Target, the alginate biosynthesis protein AlgF from Rhodobacterales: MISLEFRILCIAVAFWAASSALAQDNSLYTEAASDDASFVRFVGFQGGTLASFAGKTFDLSLVDAGAYIPVSSSTLEDVPAGRFQTVLRKVDGSVVTVVEAARNRQTKVFLFLINTTQQPLELRLADNSATVIEAVPSGESGQRGVNPVSVSLGVFAQGADNPLGAFDVQLQRGQNLSFVATEQGIELIENSFGPVAK

Starting binder, a nanobody: QVQLQESGGGLVEAGGSLRLSCLGSGLVSRLLIMGWFRQAPGKEREFVASIFLLLDETNYADSVKGRFTISRDNAKNTVYLQMSSLKPEDTAVYYCAGLTRSGDYVWGQGTQVTVSS

Folding the sequences together gives this model.
Amino acid sequence: MISLEFRILCIAVAFWAASSALAQDNSLYTEAASDDASFVRFVGFQGGTLASFAGKTFDLSLVDAGAYIPVSSSTLEDVPAGRFQTVLRKVDGSVVTVVEAARNRQTKVFLFLINTTQQPLELRLADNSATVIEAVPSGESGQRGVNPVSVSLGVFAQGADNPLGAFDVQLQRGQNLSFVATEQGIELIENSFGPVAK
Amino acid sequence: QVQLQESGGGLVEAGGSLRLSCLGSGLVSRLLIMGWFRQAPGKEREFVASIFLLLDETNYADSVKGRFTISRDNAKNTVYLQMSSLKPEDTAVYYCAGLTRSGDYVWGQGTQVTVSS
């Protein structure tokens, strides 16, 4: 055996209840978003009812935690149509806004790494045998379209040999998964959409 | 269980081309790497090419770089080896191989490629 790639995956994989990480069988949209819509989600807002973003107040009681809220870009300050953003409230109360990578085709599985930590992070196979998303600087996001397979993925600090958090996933065509990194840990969020904001 | 079935082997003149196919069946979603090995008479089985199914990243033995191309068809669970500029030294039984997430190897039965001078 000469190829290193043929010896990659000696990982003993703990079965997670994979249905929680599987493709969204629910509709991605409960109603049609306008042509000028942008998309914002709020993470770490402890069941709070109101949040401000780009000059507009959002009622978070109307959406599942972490769901993207479609909103007309014309009602927002300096947010172009089609933009995806994560607004994260840290445990110390500070708020970080991360502009996400542009959305591409929906024919693959799309993986996102949202980095709200102070150090560069990357997404790799959990056994550190291959990199999936190259280093993402503090306050930024990265993405990669991948094929649907069963795989164990981890978020690593750049240069580290061990993951900050690892997840067993069964990737499904059309699925979008976000790895949201904070100083407290890695949250895996399957992307979904809430009602259109008025 | 995963099963692999090769096809496309045969006799070809030096300088010619041939395309091998490997059809996967059964629990193919458990495969992370698919690839090709070959074994000439009296020699050990040697690596030819592989594709990492998550990212479609390919790897080749030095002896075939620039002449062979591995590719896949997601819809058909099929991996191809396009062989070009064939040499008599490429004469071998070609085996399709798969590597699962758990580290298990799966092998096809092999297909003969013979390159005449």
């Amino acid at each position: 055996m000469i190829s290193l790639e043929f010896r990659i995956l000696c990982i003993a994989v703990a079965f997670w209840a994979a249905s929680s990480a599987l493709a969204q069988d629910n509709s991605l949209y409960t109603e049609a978003a306008s042509d000028d819509a942008s998309f914002v989600r709020f993470v770490g807002f402890q069941g709070g009812t109101l949040a401000s973003f780009a000059g507009k107040t959002f009622d978070l009681s109307l959406v599942d935690a972490g769901a993207y809220i479609p909103v007309s870009s014309s009602t927002l300050e300096d947010v172009p149509a089609g933009r995806f953003q994560t607004v994260l409230r840290k445990v110390d109360g500070s708020v970080v806004t991360v502009v996400e990578a542009a959305r591409n085709r929906q024919t693959k599985v799309f993986l996102f790494l949202i980095n709200t930590t102070q150090q560069p992070l990357e997404l790799r196979l959990a056994d550190n045998s291959a990199t999936v998303i190259e280093a993402v600087p503090s306050g930024e996001s990265g993405q990669r379209g991948v094929n649907p397979v069963s795989v164990s993925l981890g978020v690593f600090a750049q240069g580290a040999d061990n993951p900050l958090g690892a997840f067993d996933v069964q990737l499904q065509r059309g699925q979008n998964l976000s790895f949201v990194a904070t100083e407290q840990g890695i949250e895996l969020i399957e992307n979904s959409f809430g009602p259109v904001a008025k | 269980q995963v099963q692999l079935q090769e096809s496309g082997g045969g006799l070809v003149e030096a300088g010619g081309s041939l395309r091998l196919s490997c059809l996967g069946s059964g629990l193919v979603s458990r495969l992370l790497i698919m690839g090709w090995f070959r074994q000439a008479p009296g020699k050990e089985r040697e690596f030819v090419a592989s594709i990492f199914l998550l990212l479609d990243e390919t790897n080749y033995a030095d002896s075939v770089k620039g002449r062979f191309t591995i590719s896949r068809d997601n819809a058909k669970n099929t991996v191809y080896l396009q062989m070009s500029s064939l040499k008599p030294e490429d004469t071998a039984v070609y085996y399709c191989a798969g590597l699962t997430r758990s580290g298990d190897y799966v092998w096809g039965q092999g297909t003969q490629v013979t390159v005449s001078s």

The site of interest includes target residues L125, A130 to V132 and much of the stretch from R144 to L153, a mix of strands and loops. Residues are numbered sequentially along each chain, not by an antibody scheme. All structures and binding outcomes here are computed, with no measured affinities behind them. Each mutant is compared with the baseline, the best design so far. At first this is the starting nanobody, which the model cannot place reliably on AlgF.

## Mutant 1: G35A and L53K

With G35A in CDR1 and L53K in CDR2, the nanobody ranks worse. The changes add a methyl group and replace a hydrophobic side chain with a positive charge. Neither design has a reliable pose, so contacts cannot explain the drop.

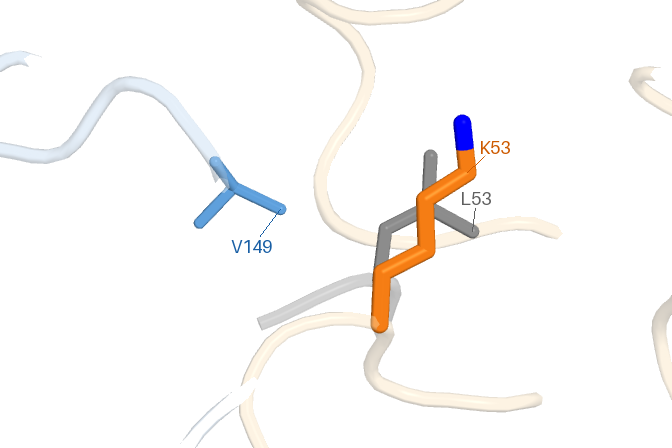
L53K beside target V149, with the old side chain in gray, the new one in orange and target residues in blue. Only one of the repeated predictions is pictured each time, with dashes for its possible hydrogen bonds; the text follows the consensus of the predictions, so the two can differ.

## Mutant 2: I33N and G103M

Pairing I33N in CDR1 with G103M in CDR3 lowers computed binding. One position turns polar and the other trades flexibility for bulk. The binding mode stays uncertain, and either change could be responsible.

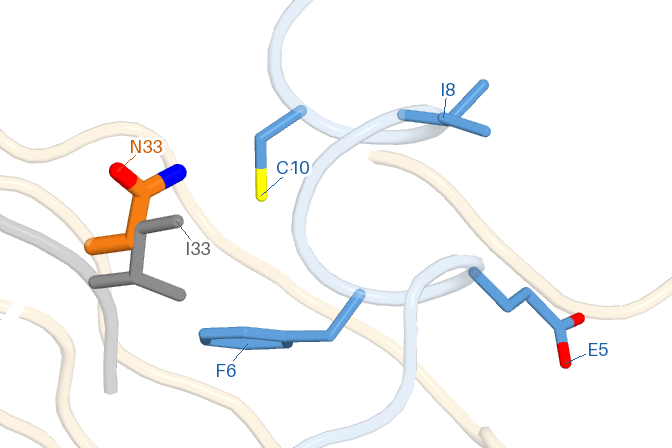
I33N with target E5, F6, I8 and C10.

## Mutant 3: L54I

L54I in CDR2 gives a poorer predicted binder. Isoleucine is just as large as leucine but branches next to the backbone. Shape may therefore matter here, though there is no dependable pose to show how.

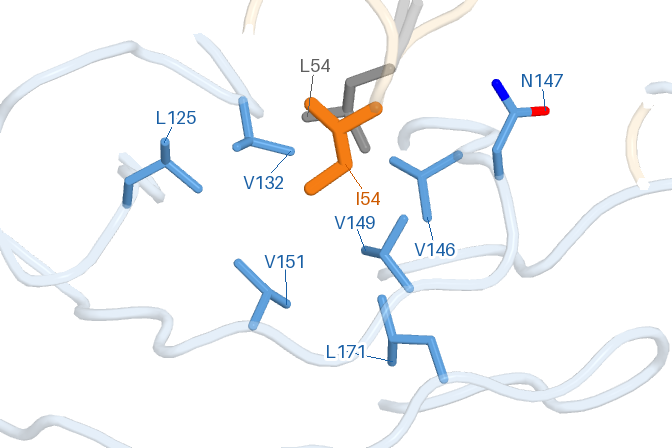
L54I among target residues including V146, N147, V149 and V151.

## Mutant 4: S50L

S50L, at the start of CDR2, ranks worse. Replacing a small hydroxyl-bearing side chain with a larger, greasy one leaves the nanobody's placement unresolved.

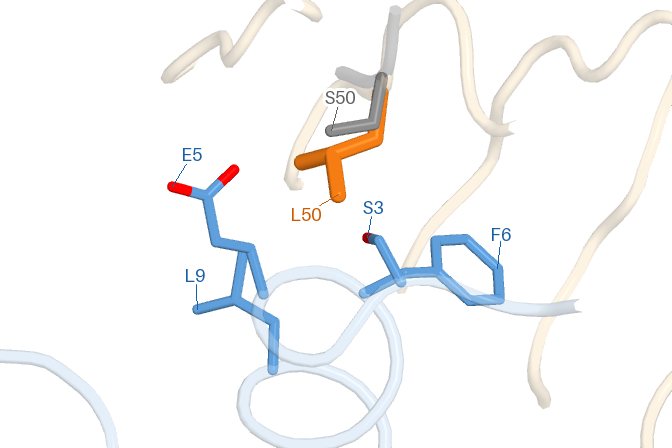
S50L with target S3, E5, F6 and L9.

## Mutant 5: S50G and L54D

The CDR2 changes S50G and L54D make binding less likely, by the model. They remove one side chain and make another acidic. No trustworthy contacts are available to interpret.

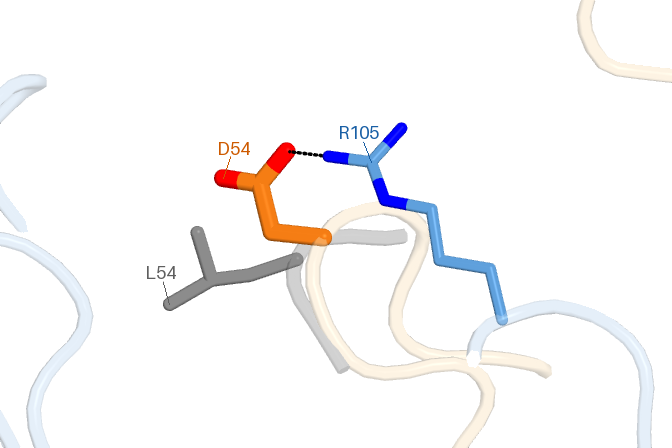
An overlay showing L54D near target R105.

## Mutant 6: L32F and L99Q

Computed binding goes down with L32F in CDR1 and L99Q in CDR3. An aromatic ring and a polar amide replace the leucines, and the complex remains ill-defined. The starting sequence is still the baseline.

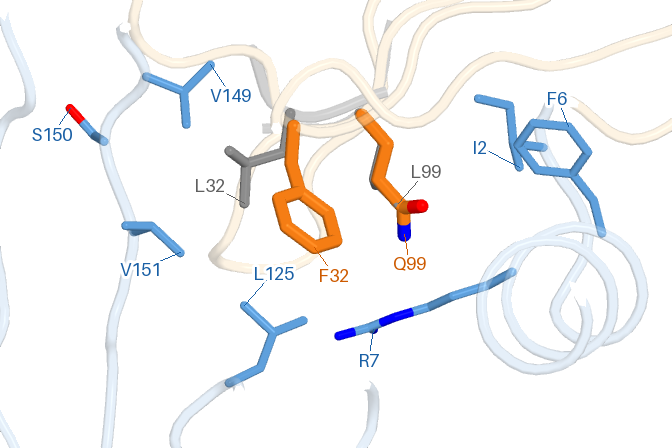
L32F and L99Q with target residues including F6, L125, V149 and V151.

## Mutant 7: R30V and R101F

R30V in CDR1 together with R101F in CDR3 ranks better, and this mutant becomes the baseline. A credible pose now appears, with binder F101 lying against target S150 and V151. Binder V30 makes no consistent contact.

An aromatic ring plausibly suits this uncharged strand better than arginine does. However, both arginines go at once, so the gain belongs to the pair.

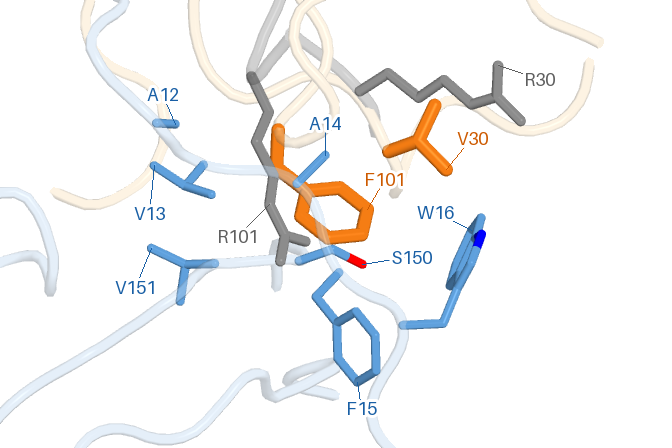
R101F and R30V with target residues including F15, W16, S150 and V151.

## Mutant 8: L31P and S50A

Combining L31P in CDR1 with S50A in CDR2 gives a much poorer predicted binder. In the baseline, binder L31 grazes target V149, and binder S50 rests against target F6. The mutant has no reliable pose. Proline may distort CDR1, though the loss of the serine hydroxyl could also contribute.

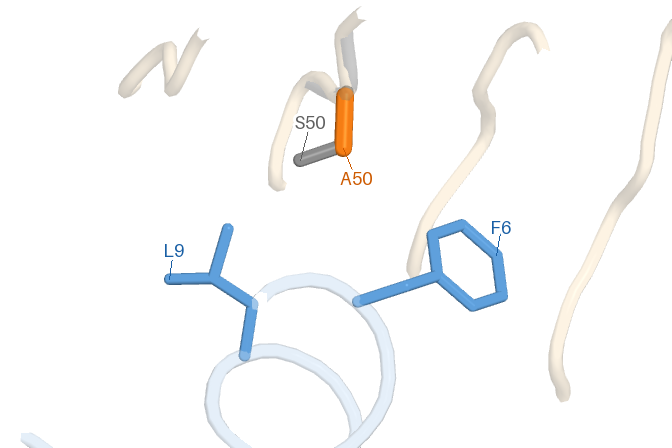
An overlay showing S50A near target F6 and L9.

## Mutant 9: L31V and N59T

L31V in CDR1 and N59T in CDR2 leave computed binding about the same, so neither is kept. Binder V31 brushes target V149 as the leucine did. The pose shifts, and binder T59 lacks the contact that N59 made with target L9, which suggests that this contact contributes little.

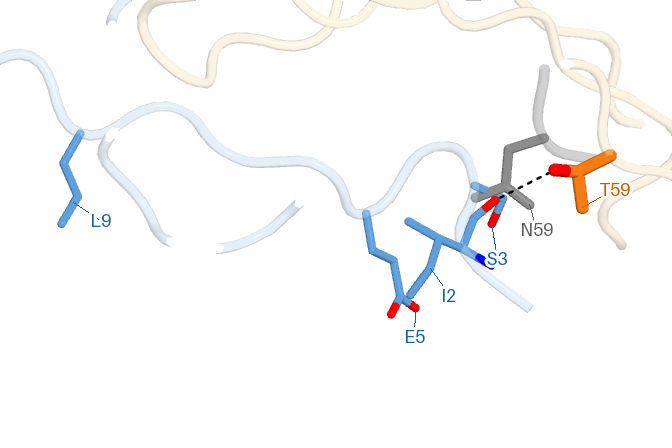
N59T with target I2, S3, E5 and L9.

## Mutant 10: F52L and L53V

With F52L and L53V in CDR2, the nanobody ranks far better, and both changes enter the baseline. Binder F52 lay against target L125 and A130, whereas L52 meets only L125. Binder V53 keeps the backbone hydrogen bond to target N147 and adds a contact with V149.

The pose shifts too. Binder L55 moves from target V146 to V132, and binder F101 reaches target D168. The smaller side chains may let the loop settle more snugly on this hydrophobic surface, although their separate effects are unknown.

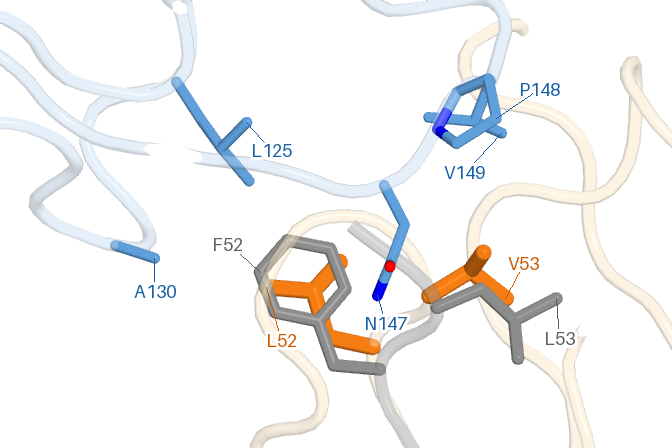
L53V and F52L with target L125, A130, N147, P148 and V149.

## Mutant 11: L52F and D56Q

L52F with D56Q, both in CDR2, sends computed binding sharply down. The baseline sets binder L52 against target L125 and has binder D56 hydrogen-bonded to target N147. The mutant can no longer be placed with confidence. The restored ring may disturb the fit, or the longer, neutral glutamine may fail to replace aspartate's bond.

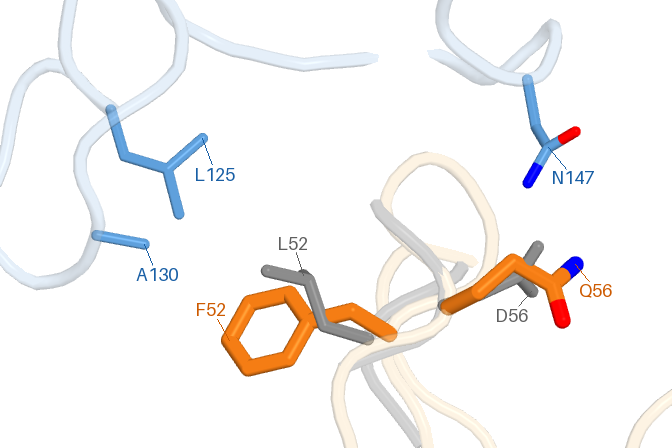
An overlay showing L52F and D56Q with target L125, A130 and N147.

## Mutant 12: L54M

L54M is less likely to bind, by the model. Binder L54 nestles among target V146, V149 and V151 while its backbone hydrogen-bonds to that of target N147. Methionine keeps all of this and extends to target V132 and L153.

Meanwhile, binder L32 and V53 both lose touch with target V149. The longer side chain seems to gain its reach at its neighbors' expense, a reminder to look beyond the residue that changes.

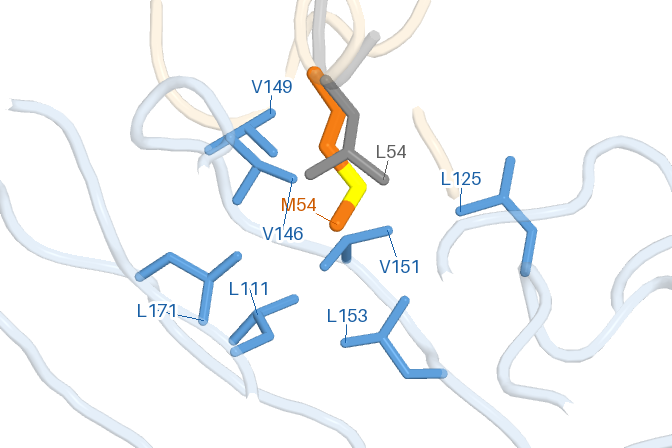
L54M among target residues including V146, V149, V151 and L153.

## Mutant 13: L54I and L55Q

The CDR2 pair L54I and L55Q ranks far worse. In the baseline, binder L54 sits in the target's valine cluster and binder L55 covers target V132. No dependable pose survives the changes. A polar amide is probably a poor partner for valine, but L54I is also suspect, having ranked worse alone in the starting sequence.

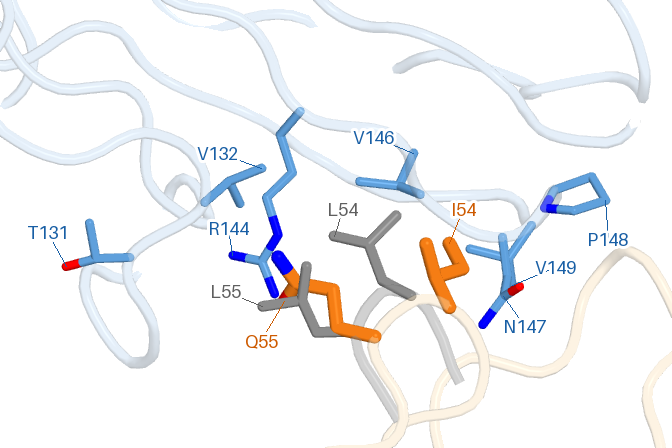
An overlay showing L54I and L55Q with target residues including V132, V146, N147 and V149.

## Mutant 14: T100N

T100N in CDR3 yields a better predicted binder and is carried forward. Neither threonine nor asparagine holds a steady contact with AlgF, so the interface does not explain the gain. Asparagine might favor a loop shape that presents the neighboring F101 well.

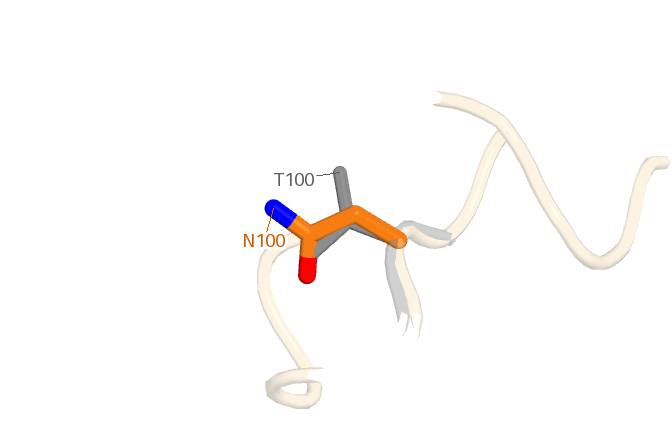
An overlay showing T100N, with no target residue close enough to be drawn.

## Mutant 15: M34R and L99K

Computed binding goes up with M34R in CDR1 and L99K in CDR3, and both join the baseline. Each replaces a hydrophobic side chain with a positive one, but neither position engages the target consistently before or after. Any benefit is presumably indirect, perhaps through loop shape or overall charge.

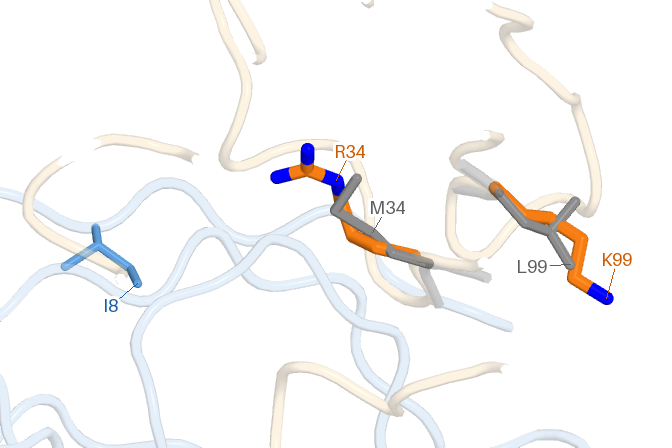
L99K and M34R with target I8.

## Mutant 16: L52F and F101Y

L52F in CDR2 plus F101Y in CDR3 is far less likely to bind, by the model. Binder F52 touches target A130 as well as L125. Binder Y101 keeps target V151 and S152 but leaves S150 and D168 for L125 and D127, hydrogen-bonding to the backbone of target A126 and D127.

In the shifted pose, binder L54 loses target V151, and binder L55 exchanges target V132 for R144. The new hydrogen bonds apparently do not make up for the disturbed hydrophobic fit, whichever change causes it.

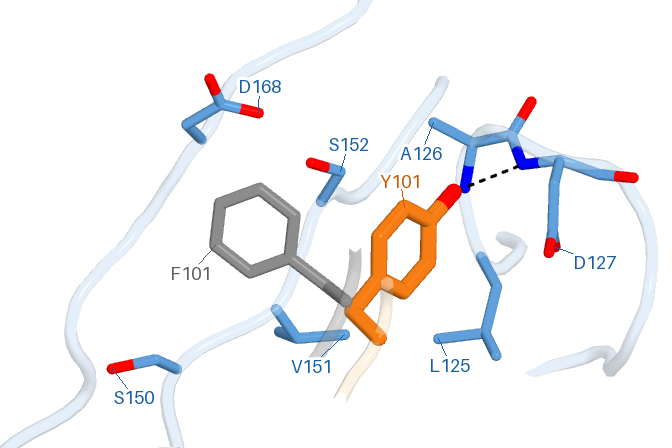
F101Y with target residues including L125, A126, D127, V151 and S152.

## Mutant 17: V30P and L52F

V30P in CDR1 combined with L52F in CDR2 ranks far worse. Beforehand, binder V30 only skims target S150 and binder L52 leans on target L125. Afterwards the placement is uncertain.

Proline could strain CDR1 next to binder S29. Also, every mutant restoring F52 has fallen steeply, which points to a preference for leucine, although L52F never appears alone.

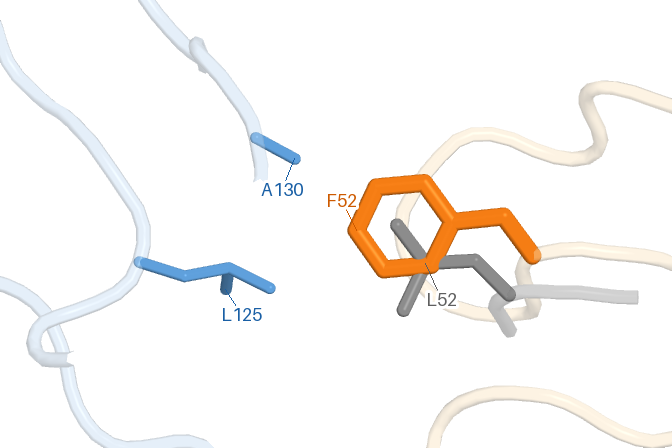
L52F with target L125 and A130.

## Mutant 18: L54I and F101L

With L54I in CDR2 and F101L in CDR3, computed binding drops steeply. Binder I54 retains the valine cluster and the backbone bond to target N147, and adds target L171. Binder L101 keeps target V151 and S152 but loses S150 and D168.

Leucine probably covers the strand less well than a flat ring does. Isoleucine's branching may also carry a cost that the contacts do not reveal.

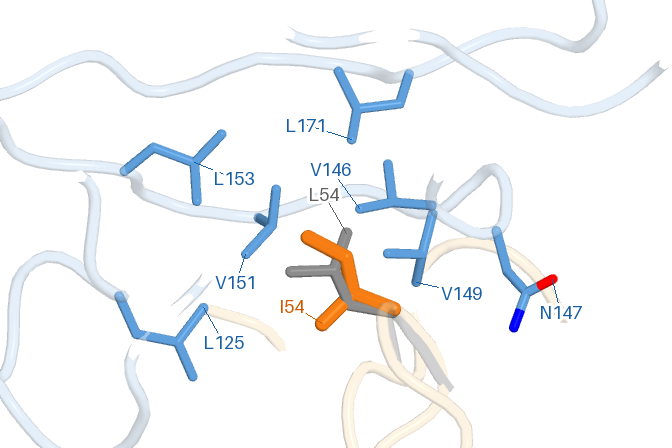
L54I among target residues including V146, N147, V149, V151 and L171.

## What the predictions favor

The best design overall is mutant 15, which carries R30V, M34R, F52L, L53V, L99K, T100N and R101F. It ranks far better than the start, and its interface is predicted with confidence.

Final sequence: QVQLQESGGGLVEAGGSLRLSCLGSGLVSVLLIRGWFRQAPGKEREFVASILVLLDETNYADSVKGRFTISRDNAKNTVYLQMSSLKPEDTAVYYCAGKNFSGDYVWGQGTQVTVSS

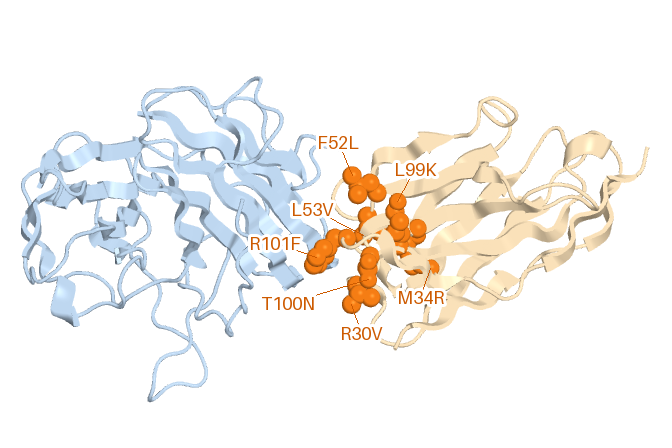
The whole final complex, with the target in pale blue, the binder in pale orange and side chains that differ from the start as orange spheres.

The predictions favor aliphatic side chains against the target's hydrophobic patch. Binder L54 sits among target V146, V149 and V151, supported by binder L32 on V149 and V151 and binder V53 on V149. Binder L52 covers target L125, and binder L55 covers target V132. At binder position 101, phenylalanine is favored, spanning target S150 to S152 and D168.

Hydrogen bonds appear to hold this arrangement in register. Target N147 bonds with binder D56 and the backbones of binder V53 and L54, while binder S29 pairs backbone to backbone with target S150. Outside the contact surface, the model prefers binder N100 and the R34 and K99 pair.

Avoid methionine or isoleucine at binder position 54, since each ranks worse alone. Evidence from paired changes also argues against phenylalanine at 52, glutamine at 55 or 56, tyrosine or leucine at 101, and proline at 30 or 31. In these models, an extra contact is a poor bargain when it disturbs the fit around the target's valines.